# Interface mutations in a minibinder against SFH5

The target is the CRAL-TRIO domain of phosphatidylinositol transfer protein SFH5 from Ajellomyces capsulatus.

Target sequence: ATYSSSKFQGLGYVANYKDQNQGKVVFTWNIYGSVKDANRTFGDVDEFIKWRVALMEMAVKDLKLSEATSVIDYSGEDPYQMIQVHDYQNVSFLRLNPTIKSATKQTIDVFSTAYPELLKEKFFVNVPALMGWVFTALKVFLSKNTIRKFHPITNGVNLAREFSFADELPKSYGGKADELA

Starting binder sequence: SEFELRKRNDIDYYLFEIFILLHNILYVKEQIRKAEEEGSDEGYIRRLKAELKEIEREAKEAFKQFFKVADQ

In silico complex, binder last:
Amino acid sequence: ATYSSSKFQGLGYVANYKDQNQGKVVFTWNIYGSVKDANRTFGDVDEFIKWRVALMEMAVKDLKLSEATSVIDYSGEDPYQMIQVHDYQNVSFLRLNPTIKSATKQTIDVFSTAYPELLKEKFFVNVPALMGWVFTALKVFLSKNTIRKFHPITNGVNLAREFSFADELPKSYGGKADELA
Amino acid sequence: SEFELRKRNDIDYYLFEIFILLHNILYVKEQIRKAEEEGSDEGYIRRLKAELKEIEREAKEAFKQFFKVADQ
Repeated sequence: ATYSSSKFQGLGYVANYKDQNQGKVVFTWNIYGSVKDANRTFGDVDEFIKWRVALMEMAVKDLKLSEATSVIDYSGEDPYQMIQVHDYQNVSFLRLNPTIKSATKQTIDVFSTAYPELLKEKFFVNVPALMGWVFTALKVFLSKNTIRKFHPITNGVNLAREFSFADELPKSYGGKADELA
Repeated sequence: SEFELRKRNDIDYYLFEIFILLHNILYVKEQIRKAEEEGSDEGYIRRLKAELKEIEREAKEAFKQFFKVADQ
């Protein structure tokens, strides 16, 4: 079920792309710069969680449809996994408060409980170059399995080159398609 | 394992917090630079500097929690 509200407009999208070898690949897009008023977006944590779960349920539904019609022989790929993109463009005005922190923690906890193995890879795009350096330092303390799933990308236009279906991604992420709507 | 999944979730959360806090720090530092260059009200500049110190404190705590989780 899709939960729609102007409070969350532009904040999240589910998109499907075709990989030559893997078939349908499901993305969830999280566009943090779309938050215009943090109290409006995060002030009712239960509502935010319902919205975020609905977004994930759409992605899960698309994964299940891919399974039902999937191209055979994904060389070691688990068809239940999705790619998450987290876009940090224009988030400088977003000040964290206990409500935002709680909403974020609850979201992560819900997804790990309900969908523990769905994450294929997570891309953090449009992050300052400093963040790449910080992540390089921090990853010394992380397991290799964790490291391989997390990918900071300084300039979002470099995202598309990570995928065989680059041209299907929006122009702002290095592809040729229209922007997320 | 359940423990490893929860550890990954905590790492995920603290990376999110650190990323936002560092964006905030960079932004407020630039606002201070601009305000000083423009000769803005000293009270305003003091408030920006106080805000920066608070964000830096929050960032220190976030890094501390990251390392606490990573060391488990």

All structures and outcomes here come from computational prediction, not measurement.

## Polar contacts along helix 1

The first candidate has arginine in place of binder Leu5, which rests against target Ser112 and Pro116. Carrying this mutation, the design is predicted to be a stronger binder than the starting one. Arg5 hydrogen-bonds to target Ser112 and Thr113, suggesting that this hydroxyl-bearing patch prefers a long polar partner. The mutation is kept.

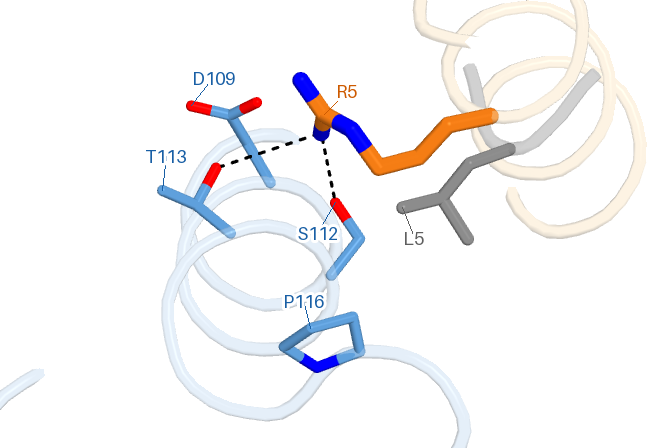
Arginine (orange) in place of binder Leu5 (gray), with target Asp109, Ser112, Thr113 and Pro116 (blue). In every panel, a dashed line is a polar contact in that particular model; the text counts only contacts that most of the models share.

Next comes isoleucine in place of binder Asn24, which hydrogen-bonds to the target backbone at Ser92 and Leu94. Under this mutation, predicted affinity falls below that of the best design so far. Ile24 touches target Leu94, Arg95 and Leu96, but nonpolar contact apparently cannot make up for the amide's hydrogen bonds.

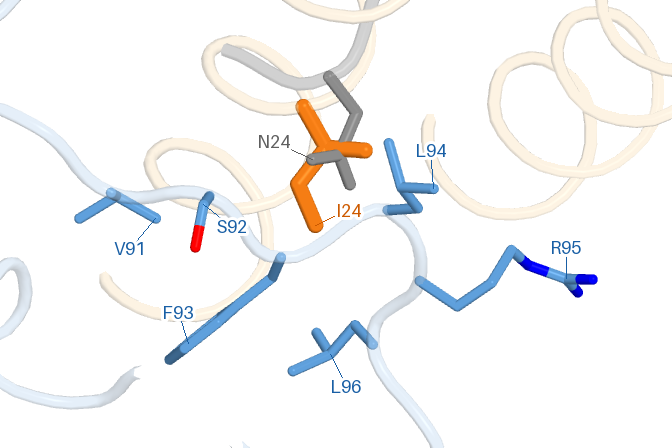
Isoleucine in place of binder Asn24, with target residues Val91 through Leu96.

Threonine in place of Arg5, leucine in place of Phe16 and serine in place of Tyr27 alter binder contacts with target Ser112/Thr113, Leu96/Thr104 and Ser92, respectively. Relative to the best design so far, the set is expected to be very detrimental to binding. All three smaller side chains only graze the target, so the loss may be shared among them.

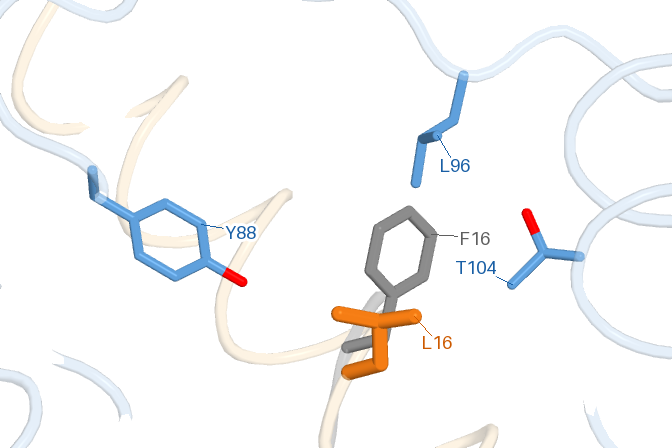
Leucine in place of binder Phe16, with target Tyr88, Leu96 and Thr104.

## The hydrophobic face and its edges

The binder receives tyrosine in place of Ile18, isoleucine in place of Leu22 and isoleucine in place of Phe67. The original residues respectively graze target Leu138, contact Met131/Val134 and contact Leu138/Phe141. Adding these mutations is expected to make binding much tighter. Tyr18 takes over target Met131 and Val134, Ile22 meets Pro128, and Ile67 retains Phe141. The hydrophobic surfaces may fit together better, though no single mutation can be credited. All three are carried forward.

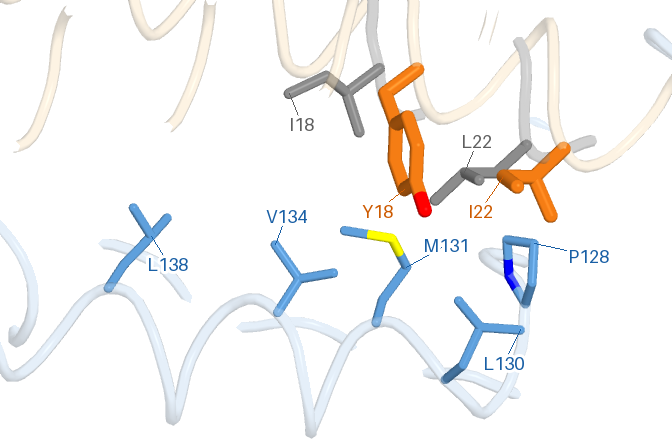
Isoleucine and tyrosine in place of binder Leu22 and Ile18, with target Pro128, Met131, Val134 and Leu138.

Serine in place of binder Tyr27, which touches target Ser92 and Phe93, is paired with leucine in place of Phe63, which touches target Trp133 and Val134. The prediction classifies this mutant as affinity-neutral, and it is not retained. Both replacements make only faint contact, suggesting that neither ring is essential here.

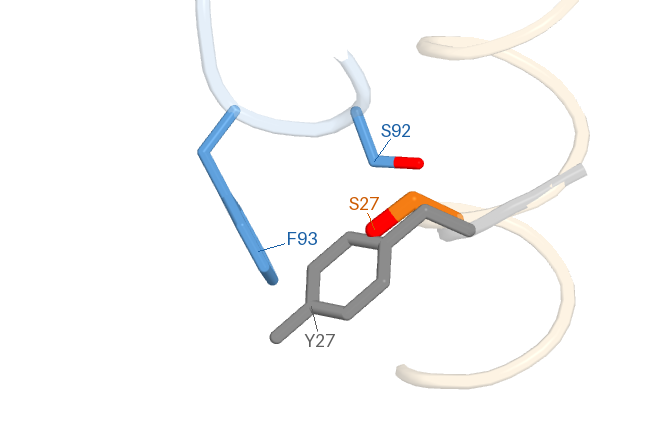
Serine in place of binder Tyr27, with target Ser92 and Phe93.

Another candidate has valine in place of Glu17, histidine in place of Tyr27 and lysine in place of Asp71. Binder Glu17 contacts target Leu96 and forms a salt bridge with Lys101, while the other two meet target Ser92/Phe93 and Phe141. This variant is predicted to be strongly affinity-lowering. Val17 keeps its nonpolar contact without the salt bridge, His27 only brushes target Arg95, and Lys71 stays against target Phe141. The lost charge pair is a plausible but unisolated cause.

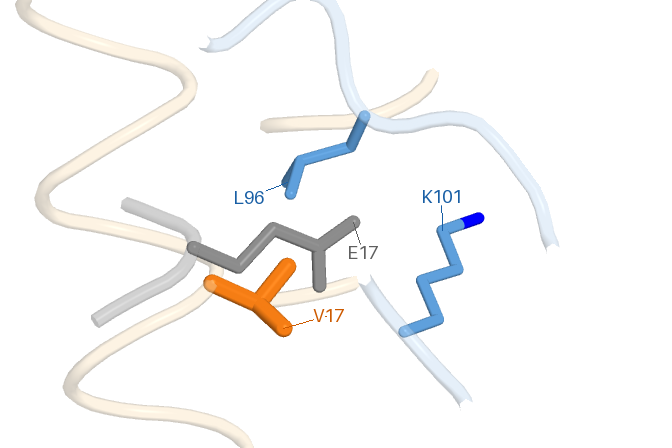
Valine in place of binder Glu17, with target Leu96 and Lys101.

Phenylalanine is tested in place of binder Asp71, a neighbor of target Phe141. Carrying it, the binder has about the same predicted strength as the best design so far, which stands. The ring reaches target Leu138 and Leu142, but binder His23 and Leu26 lose contact with target Pro128, perhaps offsetting any gain.

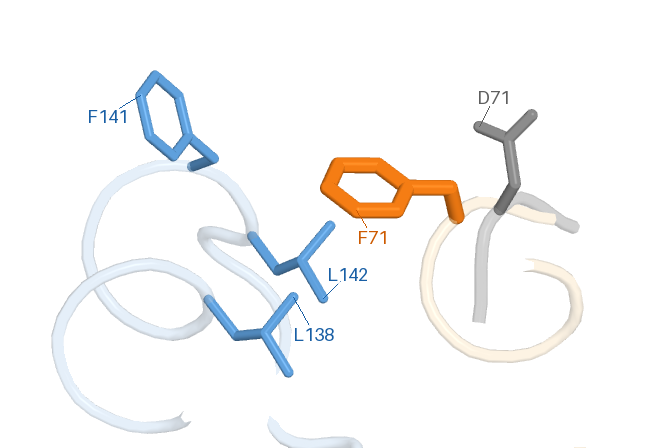
Phenylalanine in place of binder Asp71, with target Leu138, Phe141 and Leu142.

Phenylalanine in place of binder Tyr27 removes the hydroxyl from a ring lying against target Ser92 and Phe93. Under this mutation, computed affinity holds steady. Both contacts persist, so the hydroxyl seems dispensable, although tyrosine stays in the design.

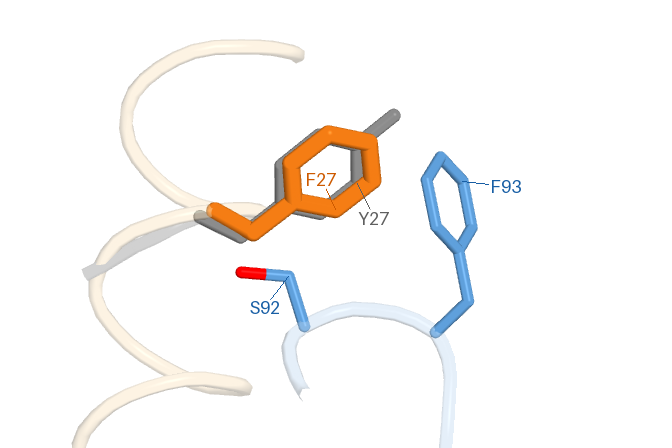
Phenylalanine in place of binder Tyr27, with target Ser92 and Phe93.

Phenylalanine in place of Tyr27 is then combined with isoleucine in place of Phe19 and valine in place of Phe66. Binder Phe19 sits among target Tyr88, Phe124, Val127, Met131 and Phe135, and Phe66 meets target Val134 and Leu138. The combination is predicted to be detrimental to binding. Ile19 loses target Phe124 and Phe135, and Val66 loses Val134. Because Phe27 alone appears neutral, suspicion falls on the other mutations, which this candidate cannot separate.

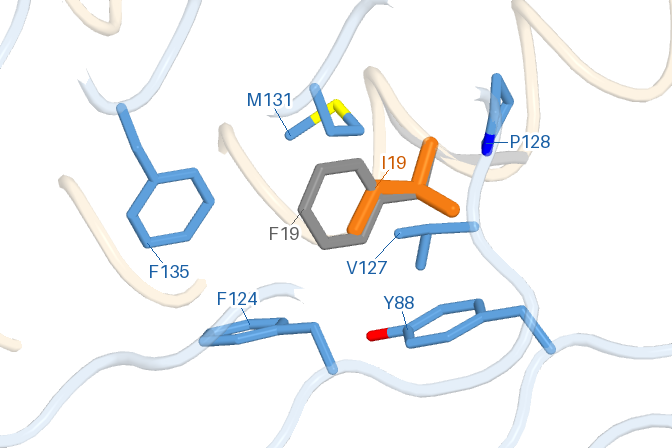
Isoleucine in place of binder Phe19, with target Tyr88, Phe124, Val127, Met131 and Phe135.

## Hydrogen bonds and charge pairs

The binder next carries methionine in place of Asn9, threonine in place of Asn24 and leucine in place of Ala70. The asparagines hydrogen-bond to target Ser112 and the Ser92/Leu94 backbone, respectively, and the alanine touches target Phe141. Adding these mutations is expected to make binding much weaker. Met9 lies against target Ile108, Asp109 and Ser112 without a hydrogen bond, Thr24 keeps only the bond to Leu94, and Leu70 meets target Leu142 and Ile147. The missing hydrogen bonds plausibly contribute.

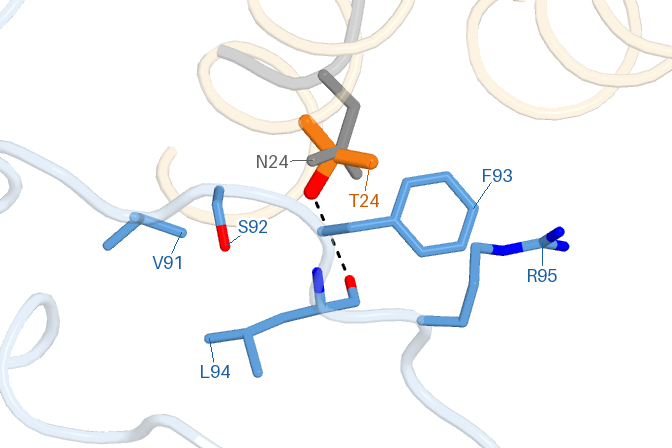
Threonine in place of binder Asn24, with target Ser92, Phe93, Leu94 and Arg95.

Valine in place of Asp12 accompanies glutamate in place of Phe16 and histidine in place of Tyr27. Binder Asp12 pairs with target Lys122, Phe16 contacts target Tyr32, Tyr88, Leu96 and Thr104, and Tyr27 meets target Ser92/Phe93. The mutant's predicted class is strongly affinity-reducing. The binder shifts position, with Glu16 taking over target Lys122, Val12 touching Phe150 and His27 retaining Ser92. Moving the negative charge into an aromatic residue's site may disturb the helix's alignment.

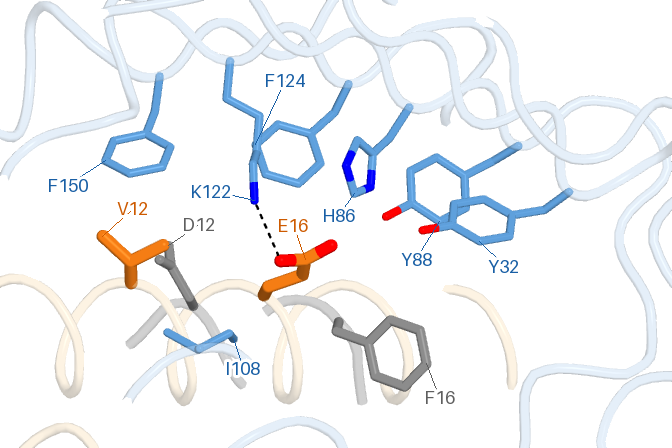
Glutamate and valine in place of binder Phe16 and Asp12, with target Tyr32, His86, Lys122 and Phe150.

The following candidate has histidine in place of Arg5, lysine in place of Asn9 and aspartate in place of Tyr27. In the best design so far, these residues engage target Asp109/Ser112/Thr113, Ile108/Ser112 and Ser92/Phe93, respectively. The prediction marks this variant as strongly affinity-lowering. His5 lacks the arginine's salt bridge to target Asp109, yet Lys9 and Asp27 form new ones with target Asp109 and Arg95. The contacts do not readily explain so large a drop.

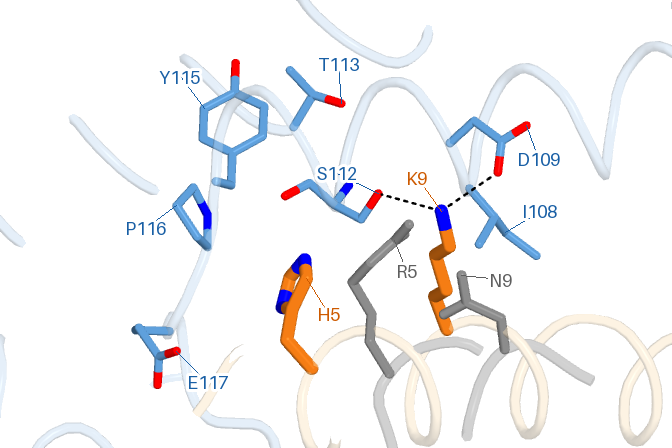
Histidine and lysine in place of binder Arg5 and Asn9, with target Ile108, Asp109, Ser112 and Thr113.

## The middle and amino terminus of helix 1

Threonine is tested in place of binder Phe19, whose ring contacts target Tyr88, Phe124, Val127, Met131 and Phe135. Carrying it, the binder is predicted to be slightly stronger. Thr19 touches only target Tyr88 and Val127, while binder Leu15 gains target Phe135 and Ile22 gains Leu130. A smaller residue may let its neighbors settle against the surface. The mutation is kept.

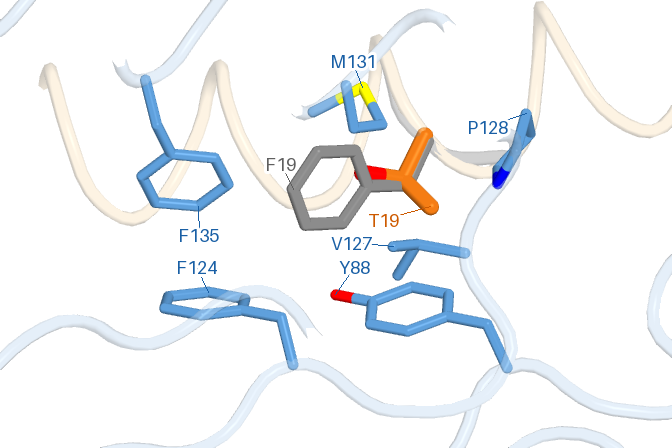
Threonine in place of binder Phe19, with target Tyr88, Phe124, Val127 and Phe135.

Leucine in place of Arg5 and isoleucine in place of Asn9 replace binder residues that both hydrogen-bond to target Ser112, the arginine also engaging Asp109 and Thr113. Under these mutations, modelled affinity goes down. Both new side chains still touch target Ser112, but neither can form hydrogen bonds or salt bridges, which probably accounts for the decline.

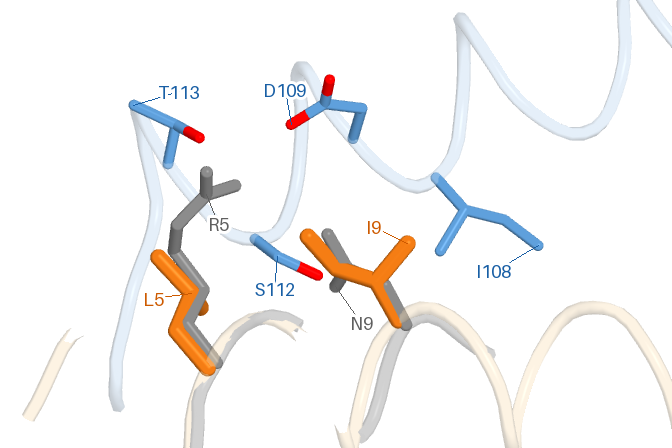
Isoleucine and leucine in place of binder Asn9 and Arg5, with target Ile108, Asp109, Ser112 and Thr113.

Isoleucine in place of binder Tyr18, which contacts target Met131 and Val134, comes with proline in place of Thr19, which contacts target Tyr88 and Val127. The pair is predicted to be slightly beneficial for binding and is carried forward. Ile18 makes little contact, Pro19 adds target Met131, and the backbone of binder Leu15 hydrogen-bonds to target Tyr88. Proline has no amide hydrogen and may free the carbonyl one turn earlier for this bond, though its effect is not isolated.

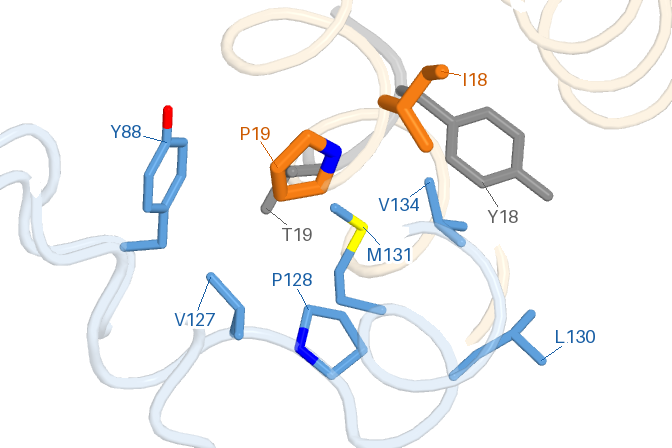
Proline and isoleucine in place of binder Thr19 and Tyr18, with target Tyr88, Val127, Met131 and Val134.

The binder then takes tyrosine in place of Phe16, methionine in place of Ile18 and tyrosine in place of Asn24. The original residues respectively contact target Tyr32/Leu96/Thr104, graze Met131/Val134 and bond to the Ser92/Leu94 backbone. Adding these mutations is expected to weaken binding. Tyr16 hydrogen-bonds to target Lys122, Met18 sits closer against Met131/Val134, and Tyr24 meets Phe93/Arg95 without the backbone bonds. Their loss may matter, as it seems to with isoleucine at position 24.

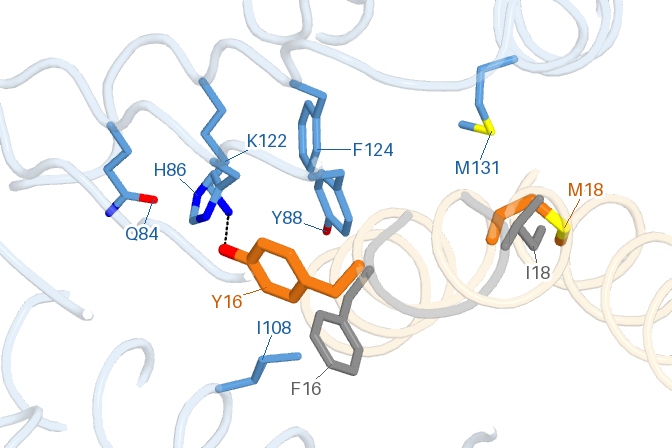
Tyrosine and methionine in place of binder Phe16 and Ile18, with target His86, Tyr88, Lys122 and Met131.

Isoleucine is tested in place of binder Pro19, which touches target Tyr88, Val127 and Met131. The mutant is computed to be affinity-neutral, so proline stays. Ile19 adds target Phe124, while the bond from binder Leu15 to target Tyr88 disappears, possibly an even trade.

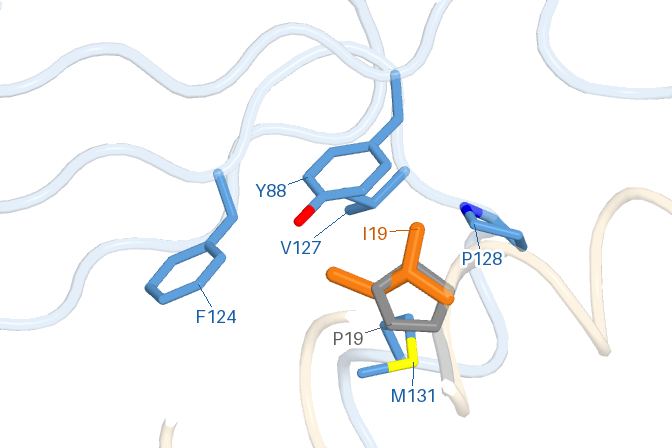
Isoleucine in place of binder Pro19, with target Tyr88, Phe124, Val127 and Met131.

Isoleucine in place of Pro19 is also paired with leucine in place of binder Ile55, a helix 2 residue lying against target Arg95. This variant is predicted to be affinity-preserving and is not adopted. Ile19 makes the same trade, and Leu55 only skims target Arg95, suggesting that close contact there matters little.

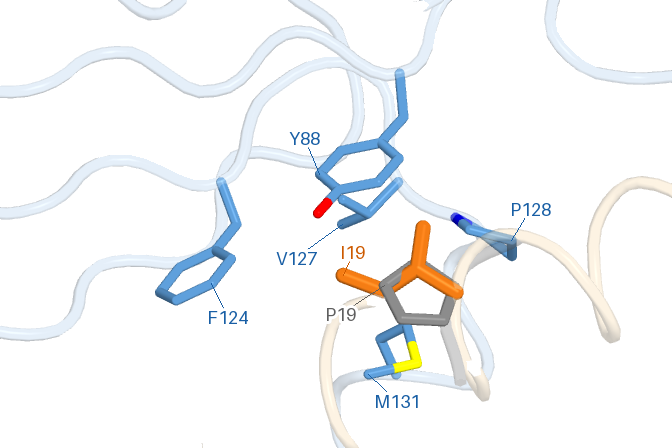
Isoleucine in place of binder Pro19, with target Tyr88, Phe124, Val127, Pro128 and Met131.

## The whole interface

The best design overall carries Arg5, Pro19, Ile22 and Ile67, and is predicted to bind far more strongly than the starting design.

Final binder sequence: SEFERRKRNDIDYYLFEIPILIHNILYVKEQIRKAEEEGSDEGYIRRLKAELKEIEREAKEAFKQFIKVADQ

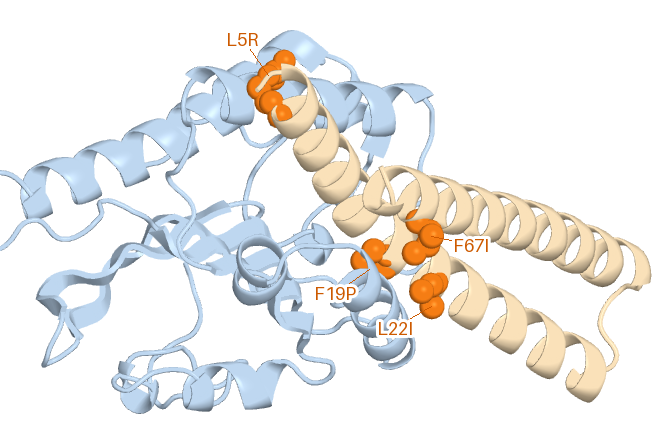
The final complex, with the target pale blue, the binder pale orange and side chains that differ from the start as orange spheres.

The predictions favor well-placed polar side chains along binder helix 1. The clearest cases are arginine at position 5, facing target Asp109, Ser112 and Thr113, and asparagine at 24, bonding to the target's Ser92/Leu94 backbone. Combined mutations also support keeping binder Asn9 for target Ser112, acidic residues at 12 and 17 for target Lys122 and Lys101, and phenylalanine at 16 for target Tyr32, Leu96 and Thr104.

Nonpolar binder residues at 15, 22, 66 and 67 cover the target's hydrophobic face. Position 19 needs no aromatic ring, with proline and isoleucine predicted to serve about equally, and positions 27, 55, 63 and 71 tolerate some change. The predictions disfavor trading the polar anchors for hydrophobic side chains or moving the negative charge from position 12 to 16, and they do not reliably reward extra bulk or added salt bridges.